# Mutating a nanobody against an immunoglobulin I-set protein

The target was an immunoglobulin I-set domain-containing protein from Parachela.

Target sequence: MSGMRKSPQITQKMSLHEAGDGSNLSIELRCTSHSEPQIAWLVNSAQVQDGGKYKLVFRKEGGADTYYASLTATGTTKNTSAPTKYEVRLRNDAGESMAWIQSFLG

Starting nanobody, numbered sequentially: EVQLVESGGGVVQPGGSLRLSCAASGSDFSIYNVAWYRQAPGKQRELVALIYDDGTTRSADSVKGRFTISRVNAKDTVYLQMNSLRPEDTALYYCYMQADVLFGPEDYWGQGTLVTVSS

Structure prediction before any mutation:
């Protein structure tokens, strides 16, 4: 059993904060990884990029091999017929980890 | 493996109330986000209400003020209290659980419980 090389390990699961007026939301998580992972955010299965509606943050934090990730979406509206799925994928040379959360806001 | 069992459906007159239950087994229920979905005949399944692992709730506008989702983690159970029922609430109601990211990216669905609202 190898103790050192693993896919990114999510250590703080996704948390979601929605503005009271429903006009924005933010999602954050933390992970550990032996090397800086590649990160992708998907909204309803379509990859999104930093800028415009989405602000994406990814940075190494203090403490060994710990990373912070967040997505903030602005100009959101409530979808009364289907949820919006927000997904993150984190990849290093040992593999990929993923997480998602659903909201009415999209 | 997580298993979800819904109960509490039935036939009720407009304006009536029902309480649905979703009992979970096979995992620590308190670490999951849980939802109720419904599907009426000939329609797509729609999200009705969510409860996050921190207890925060959200609901569709069509049921806001009438339906309340809640959880009792000690019983591994989520409830949907449905008040002021209308014929358009007639549907098969499903319990849904999002897999915890710490343990894998799997969706879990119950078999559904039927709610019929008719005069």
């Amino acid at each position: 059993m190898s103790g050192m090389r693993k896919s990114p390990q999510i250590t703080q699961k996704m948390s979601l904060h929605e503005a009271g007026d429903g006009s924005n939301l933010s999602i954050e998580l933390r992970c550990t990884s032996h090397s800086e992972p590649q990160i992708a955010w998907l909204v309803n299965s379509a990859q999104v990029q930093d800028g415009g509606k989405y602000k994406l943050v990814f940075r190494k934090e203090g403490g060994a091999d710990t990373y912070y990730a967040s997505l903030t979406a602005t100009g959101t509206t409530k979808n009364t017929s289907a949820p919006t799925k927000y997904e993150v994928r984190l990849r290093n040379d040992a593999g990929e980890s993923m997480a998602w959360i659903q909201s009415f806001l999209g | 493996e997580v298993q979800l069992v819904e109960s509490g459906g039935g036939v009720v007159q407009p304006g009536g109330s029902l309480r649905l239950s979703c009992a979970a087994s096979g995992s620590d229920f308190s670490i999951y986000n849980v939802a109720w979905y419904r599907q009426a005949p000939g329609k797509q399944r729609e999200l009705v209400a969510l409860i996050y692992d921190d207890g925060t709730t959200r609901s569709a506008d069509s049921v806001k003020g009438r339906f309340t989702i809640s959880r009792v983690n000690a019983k591994d159970t989520v409830y949907l209290q449905m008040n002021s029922l209308r014929p358009e609430d007639t549907a098969l109601y499903y319990c849904y659980m999002q897999a915890d990211v710490l343990f894998g990216p799997e969706d879990y669905w119950g078999q559904g419980t039927l709610v019929t609202v008719s005069s």

All structures and binding effects here were computed, and only experiments could confirm them.

## 1. Binder positions 50 and 59

The first variant put serine in place of Leu50 and methionine in place of Ser59, both in CDR2. Leu50 had rested against target Phe104, while Ser59's backbone hydrogen-bonded to target Lys78.

The predicted interface was far less stable, so the starting design remained the reference, the best so far. No reliable binding pose emerged, but shrinking Leu50 may have removed useful hydrophobic contact.

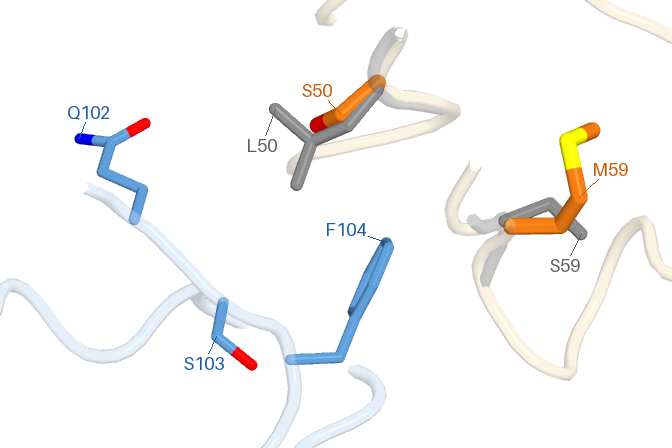
Ser50 and Met59 overlaid on the earlier pose near target Gln102, Ser103 and Phe104, with old side chains gray, new ones orange and target residues blue. Only one of the repeated predictions is pictured each time, with dashes for its possible hydrogen bonds; only those that persist from model to model count as bonds in the text.

## 2. Binder positions 98 and 105

CDR3 received asparagine in place of Gln98 and tryptophan in place of Pro105. Both originals had touched target Trp100, and Pro105 also met Met98.

Introducing the pair sharply lowered predicted binding. The model found no convincing pose, perhaps because tryptophan was too bulky beside this target strand.

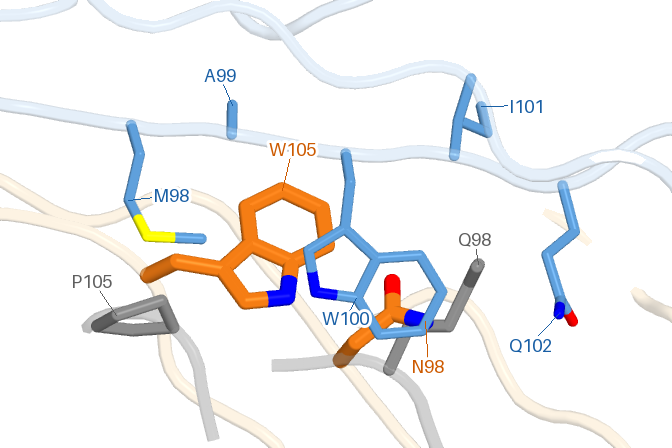
Asn98 and Trp105 with the target's Met98 to Gln102 stretch.

## 3. Binder positions 59 and 102

Next came alanine in place of Ser59 and arginine in place of CDR3's Leu102. The serine had bonded to target Lys78, and the leucine had grazed target Ile10.

In this variant, predicted recognition was much poorer than in the reference. Its placement was uncertain, so the contacts offered no explanation.

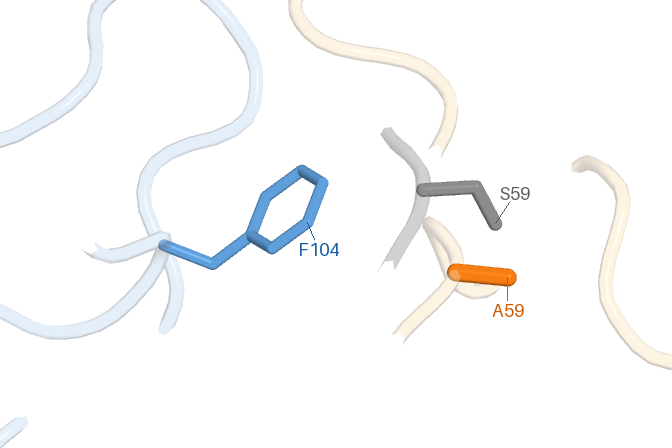
Alanine in place of Ser59, near target Phe104.

## 4. Binder positions 58, 59 and 107

This variant had asparagine in place of both Arg58 and Ser59, and methionine in place of Asp107. On the target, Arg58 had formed a salt bridge with Glu18 and touched Phe104, Ser59 had bonded to Lys78, and Asp107 had lain against Trp100.

My read of the prediction was a large loss in affinity. No dependable pose appeared, though neutral asparagine could not have kept the salt bridge.

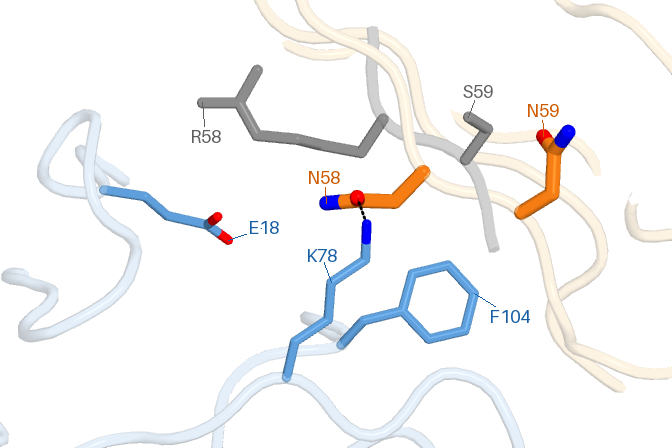
Asn58 and Asn59 with target Glu18, Lys78 and Phe104.

## 5. Binder positions 101, 102 and 105

CDR3 took threonine in place of Val101, tyrosine in place of Leu102 and threonine in place of Pro105. Val101 had contacted target Ile10 and Ala99, Leu102 had brushed Ile10, and Pro105 had sat against Met98 and Trp100.

With these mutations, predicted binding went up, and the variant became the reference. Thr101 only skimmed target Ile10, but Tyr102 touched Gln9 and bonded backbone to backbone with Ile10. Thr105 paired likewise with target Met98, contacted Ala99 and Trp100, and hydrogen-bonded to Trp100's backbone. Unlike proline, threonine has a backbone NH and a hydroxyl, which plausibly helped it engage the strand, although no mutation was tested alone.

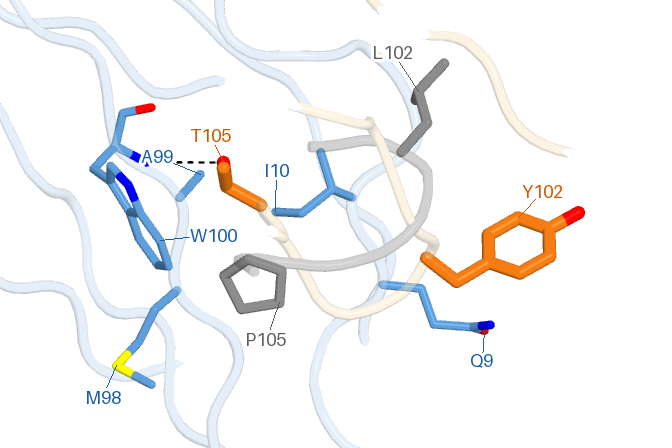
Tyr102 and Thr105, with the old binder overlaid on the new pose, beside target Gln9, Ile10, Met98, Ala99 and Trp100.

## 6. Binder positions 100, 101 and 103

The mutations were asparagine in place of Asp100, arginine in place of Thr101 and histidine in place of Phe103. Asp100 had touched target Lys13, and Thr101 had skimmed Ile10. Phe103 had met target Ser7 and Gln9, with a backbone hydrogen bond to Ser97.

The modelled interface was much less stable, with no trustworthy pose. Removing a negative charge and adding a positive one near target Lys13 may have been unfavorable.

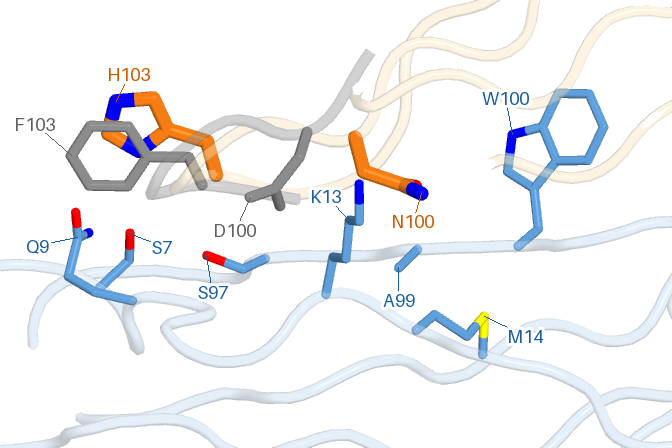
Asn100 and His103 with target residues including Ser7, Gln9, Lys13 and Ser97.

## 7. Binder positions 33, 59 and 105

This variant carried tyrosine in place of CDR1's Asn33, arginine in place of Ser59 and isoleucine in place of Thr105. The originals had contacted target Ile101, Lys78 and the Met98 to Trp100 stretch, respectively.

Introducing them cut predicted binding steeply and left the pose unresolved. Isoleucine lacks threonine's hydroxyl, but the two other enlarged side chains could equally have been responsible.

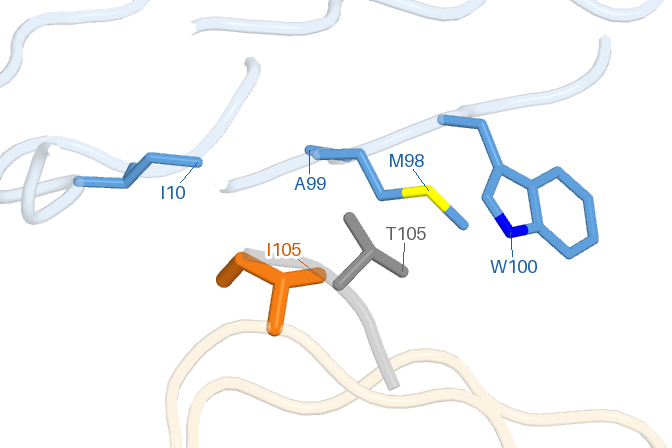
Isoleucine in place of Thr105, with target Ile10, Met98, Ala99 and Trp100.

## 8. Binder positions 100 and 102

CDR3 received tryptophan in place of Asp100 and proline in place of Tyr102. Asp100 had lain against target Lys13, while Tyr102 had touched Gln9 and bonded to Ile10's backbone.

Predicted recognition improved, making this variant the reference. The binder's new Trp100 spread across target Ile10, Thr11 and Lys13, and Pro102 preserved the tyrosine's contacts, since proline's carbonyl can still accept a hydrogen bond. Elsewhere, binder Tyr52 traded its bond to target Gln102 for one to Ser103. The indole's broad nonpolar face probably helped, though proline may also have stiffened the loop usefully.

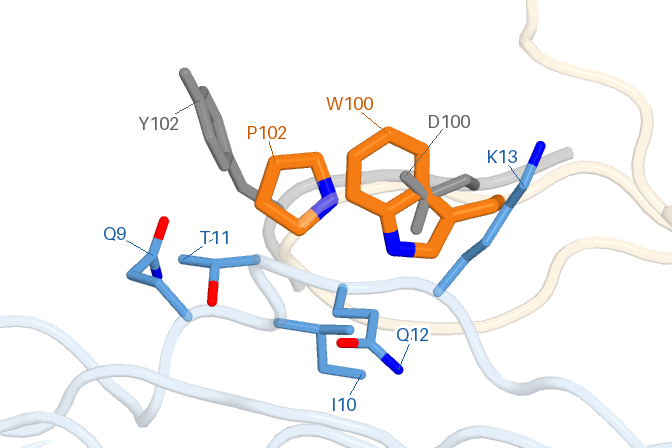
Binder Trp100 and Pro102 along the target's Gln9 to Lys13 stretch.

## 9. Binder positions 30 and 103

Here there was aspartate in place of CDR1's Ser30 and glycine in place of Phe103. Ser30 had only just reached target Lys13. Phe103 had touched target Gln9 and now paired backbones with Met98.

I read the prediction as a gain in affinity, and both mutations entered the reference. Asp30 formed a salt bridge with target Lys13, while Gly103 kept the Met98 bond, which needs no side chain. Binder Tyr32 shifted its hydrogen bond from the backbone of target Trp100 to that of Met14, and Tyr52 regained its bond to Gln102. The new charge pair, a more flexible CDR3, or both could explain the gain.

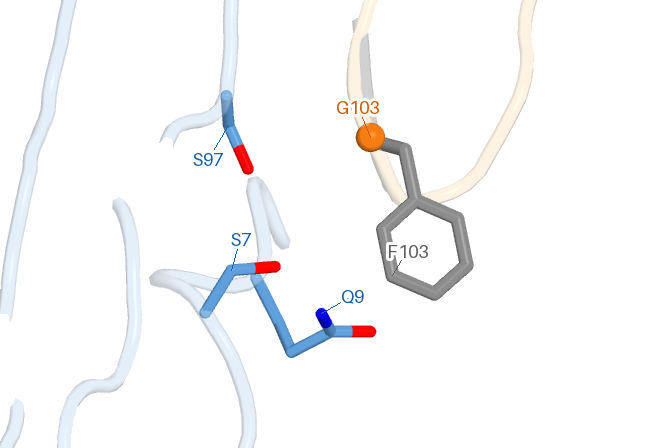
Glycine in place of Phe103, near target Ser7, Gln9 and Ser97.

## 10. Binder positions 30, 52 and 100

The binder took serine in place of Asp30, leucine in place of Tyr52 and tyrosine in place of Trp100. On the target, Asp30 had paired with Lys13, and Tyr52 had touched Ile101 and bonded to Gln102's backbone. The tryptophan had covered Ile10, Lys13 and Ala99.

With these changes, computed binding dropped heavily, and no clear pose remained. Losing a charge, a hydroxyl and some ring surface probably weakened several anchors together.

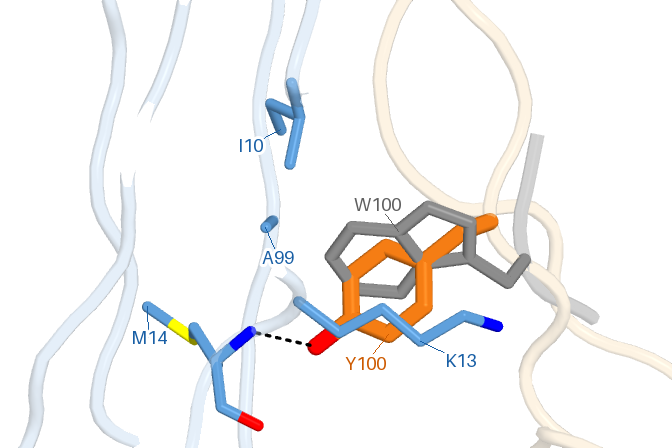
Tyrosine in place of binder Trp100, with target Ile10, Lys13, Met14 and Ala99.

## 11. Binder positions 32 and 50

This variant put arginine in place of Tyr32 and glycine in place of Leu50. Tyr32 had rested on target Lys13 and Met14, bonding to the latter's backbone. Leu50 by now only brushed target Gln102.

The interface was predicted to be far less stable. The pose was unreliable, but arginine may have been repelled by Lys13, and glycine may have destabilized the nanobody's own strand.

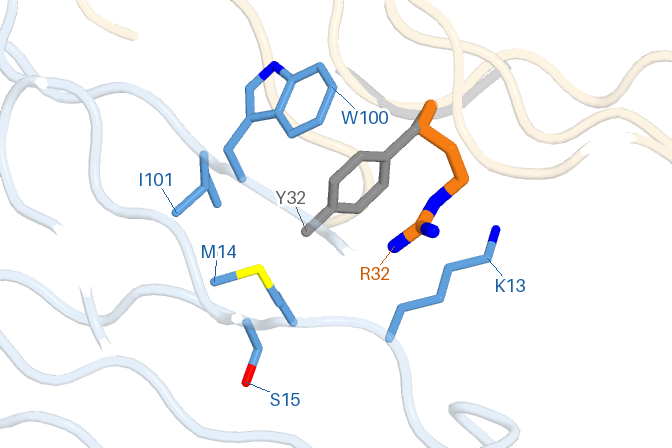
Arg32 overlaid on the earlier pose near target Lys13, Met14 and Ser15.

## 12. Binder positions 53 and 105

Next came proline in place of CDR2's Asp53 and serine in place of Thr105. Asp53 had formed a salt bridge with target Lys13, and Thr105 had bonded to the backbones of target Met98 and Trp100 while touching Ala99.

Introducing these greatly lowered expected binding, with no credible pose. Serine retains a hydroxyl, so I suspected the lost charge or proline's rigidity, though threonine's methyl might also have mattered.

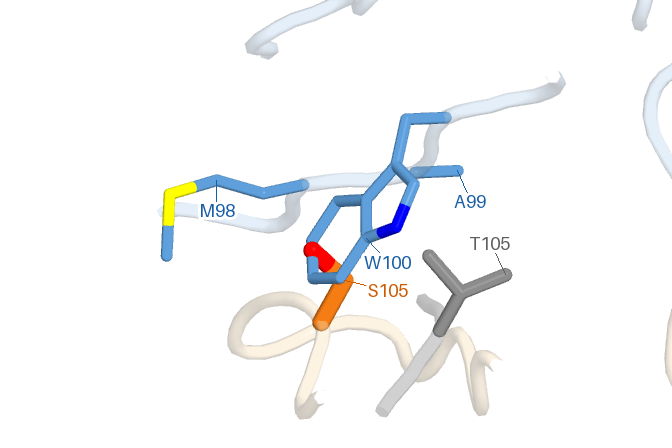
Ser105 overlaid on the earlier pose beside target Met98, Ala99 and Trp100.

## 13. Binder positions 56, 58 and 59

CDR2 received phenylalanine in place of Thr56 and asparagine in place of both Arg58 and Ser59. Thr56 had made no lasting target contact, Arg58 had engaged target Glu18 and Phe104, and Ser59 had bonded to Lys78.

Modelled recognition was far poorer than in the reference. Phe56 reached target Glu18, and Asn58 still touched Phe104 but offered Glu18 a neutral hydrogen bond instead of a salt bridge. Asn59 scarcely met target Lys78, and binder Asp61 stopped resting against it. The new ring apparently could not offset these weakened polar contacts.

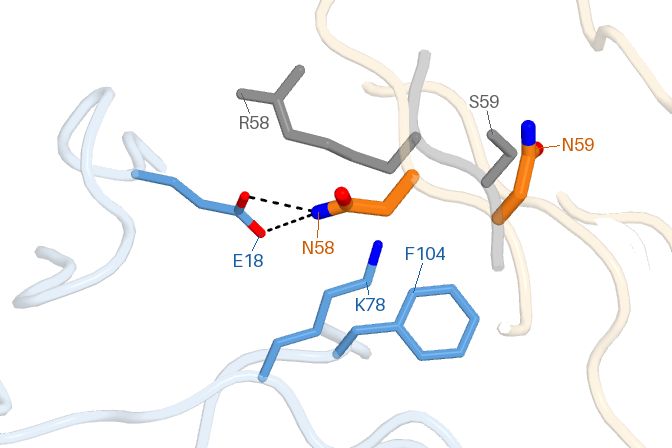
Asn58 and Asn59 beside target Glu18, Lys78 and Phe104.

## 14. Binder positions 30, 100 and 102

Three reversions placed serine instead of Asp30, aspartate instead of Trp100 and leucine instead of Pro102. Asp30 had paired with target Lys13, and the tryptophan had covered Ile10, Lys13 and Ala99. Pro102 had lightly touched target Pro8, Gln9, Ile10 and Ser97.

My reading was a large predicted loss in affinity, with the pose undetermined. All three residues had been tolerated in the starting design, so their value probably depended on the rest of CDR3.

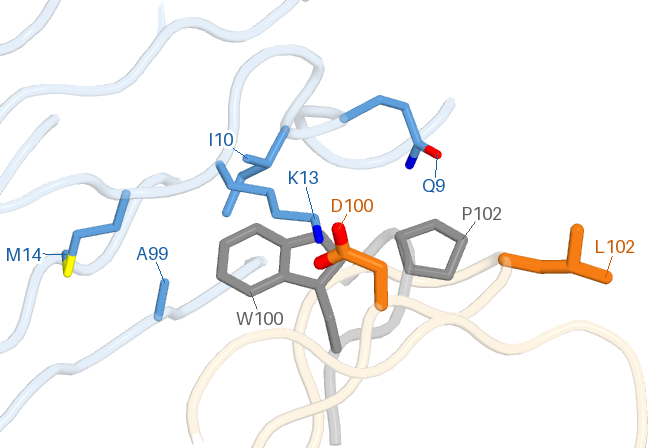
Binder Asp100 and Leu102 with target Gln9, Ile10, Lys13, Met14 and Ala99.

## 15. Binder positions 32, 100 and 106

This variant had alanine in place of Tyr32, proline in place of Trp100 and threonine in place of Glu106. The two aromatic residues had both contacted target Lys13 and nearby residues, while Glu106 had grazed the target's Trp100.

With all three made, predicted binding fell a long way. The model settled on no pose, plausibly because both rings around Lys13 were gone.

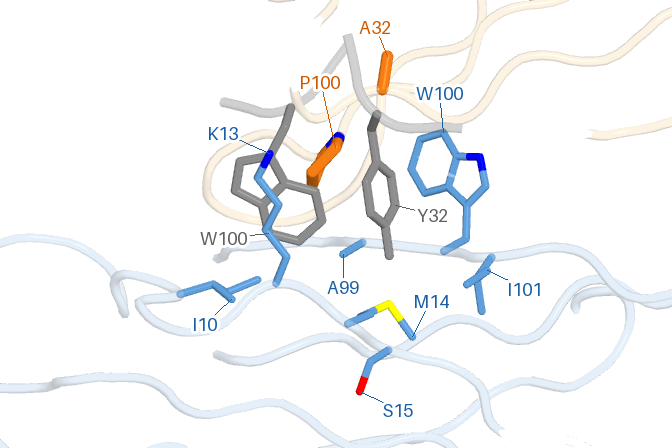
Ala32 and Pro100 overlaid on the earlier pose near target Ile10, Lys13, Met14 and Ala99.

## 16. Binder positions 32 and 106

The mutations were histidine in place of Tyr32 and leucine in place of Glu106. Tyr32 had engaged target Lys13 and Met14, and Glu106 had made slight contact with target Trp100.

The computed interface was less stable. Neither new residue held a steady target contact, and binder Gly103 lost its bond to target Met98. Histidine's smaller ring probably lacked tyrosine's reach, although Leu106 may have disturbed CDR3.

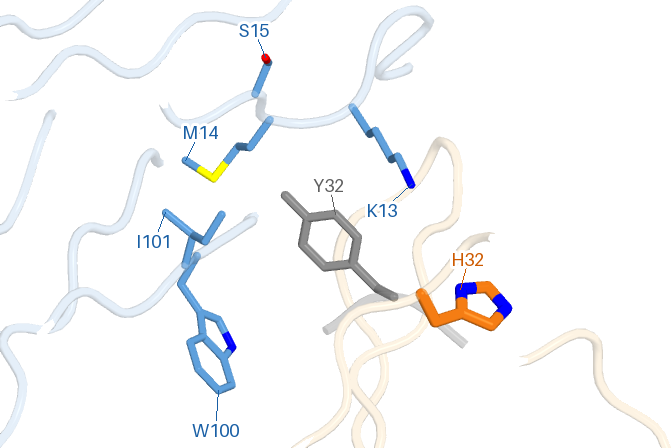
Histidine in place of Tyr32, near target Lys13, Met14 and Ser15.

## 17. Binder positions 58 and 105

Here the binder had lysine in place of Arg58 and glycine in place of Thr105. Arg58 had contacted target Glu18 and Phe104, and Thr105 had lined target Met98 to Trp100.

Introducing the pair lowered predicted binding. Lys58 kept arginine's contacts, including the salt bridge. Gly105 retained the backbone bond to target Met98 but lost Ala99 and Trp100, while binder Tyr32 let go of Met14 and Tyr37 lost its bond to Gln102. The missing threonine side chain seemed the likelier cause.

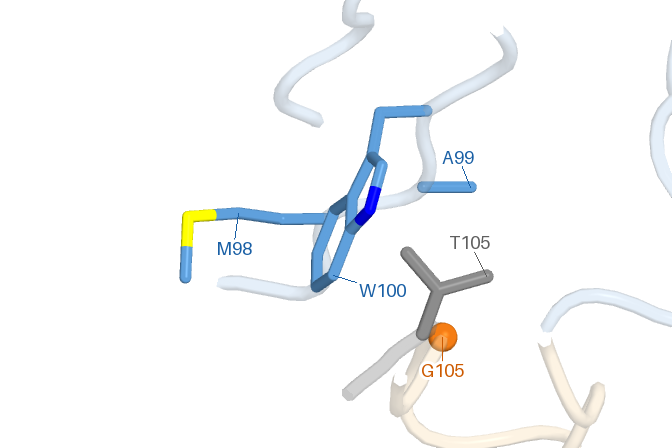
Glycine in place of Thr105, beside target Met98, Ala99 and Trp100.

## 18. Binder positions 52 and 103

This variant put methionine in place of Tyr52 and arginine in place of Gly103. Tyr52 had touched target Ile101 and bonded to Gln102's backbone, and Gly103 had paired with target Met98.

Predicted recognition was much poorer, and the pose was doubtful. Methionine could not replace tyrosine's hydroxyl. Arginine's charge might also have hurt, though bulk alone was a weak explanation, since phenylalanine had fitted there earlier.

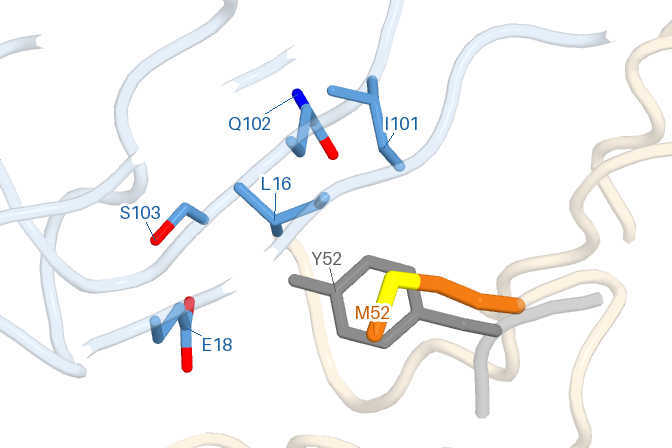
Methionine in place of Tyr52, with target Leu16, Glu18, Ile101, Gln102 and Ser103.

## 19. Binder positions 52, 58 and 98

The binder received aspartate in place of Tyr52, glycine in place of Arg58 and leucine in place of Gln98. Tyr52 had engaged target Ile101 and Gln102, Arg58 had held Glu18 and Phe104, and Gln98 had bonded to the backbone of target Trp100.

I read this as a large predicted loss in affinity. Leu98 lay against target Trp100 without the hydrogen bond, Gly58 only skimmed Thr80 and Phe104, and Asp52 sat close to the like-charged Glu18. Binder Ser59, Ala60 and Asp61 also lost contacts with target Lys78 and Phe104. Trading attraction for repulsion at Glu18 probably loosened this whole side.

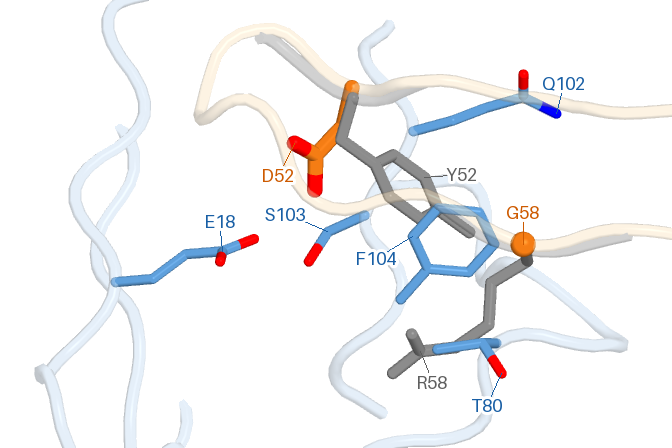
Asp52 and Gly58, with the old binder overlaid on the new pose, near target Glu18, Thr80, Gln102 and Phe104.

## The best design and what the predictions favored

Variant 9 was the best overall, with far better predicted binding than the start and a confidently modelled interface. It carried Asp30, Trp100, Thr101, Pro102, Gly103 and Thr105, accumulated from variants 5, 8 and 9.

Final sequence: EVQLVESGGGVVQPGGSLRLSCAASGSDFDIYNVAWYRQAPGKQRELVALIYDDGTTRSADSVKGRFTISRVNAKDTVYLQMNSLRPEDTALYYCYMQAWTPGGTEDYWGQGTLVTVSS

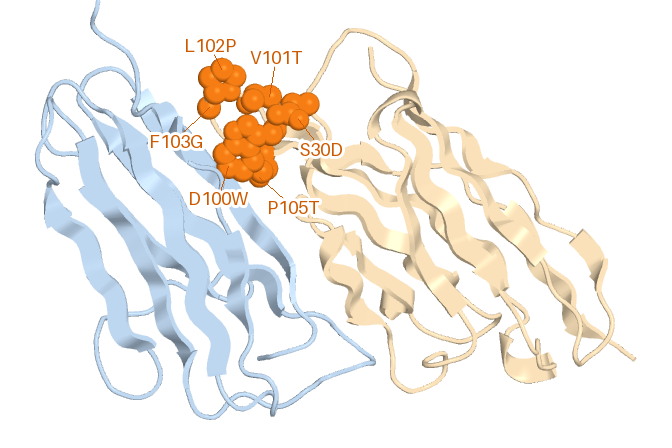
The final complex, with the target pale blue, the binder pale orange and side chains that differ from the start as orange spheres.

Because mutations always came in groups, preferences at single positions remained inferences. Around target Lys13, the predictions favored acidic residues at binder positions 30 and 53, tyrosine at 32 to reach Met14, and tryptophan at 100 to cover Ile10 and Ala99.

Along target Met98 to Trp100, they favored backbone pairing through binder Gly103 and Thr105, with threonine's small polar side chain adding contact. Binder Gln98 and Asp107 supplied further hydrogen bonds to target Trp100. Binder Tyr37 and Tyr52 bonded to target Gln102, a positive residue at 58 paired with Glu18, and Leu47 and Ala60 gave Phe104 nonpolar neighbors. Binder Ser59 and Asp61 held target Lys78.

The predictions argued against removing the aromatic rings at binder positions 32, 52 and 100, adding bulk at 105, or placing like charges near target Lys13 or Glu18. They also favored leaving binder Ser59 alone, since every variant that changed it fared far worse.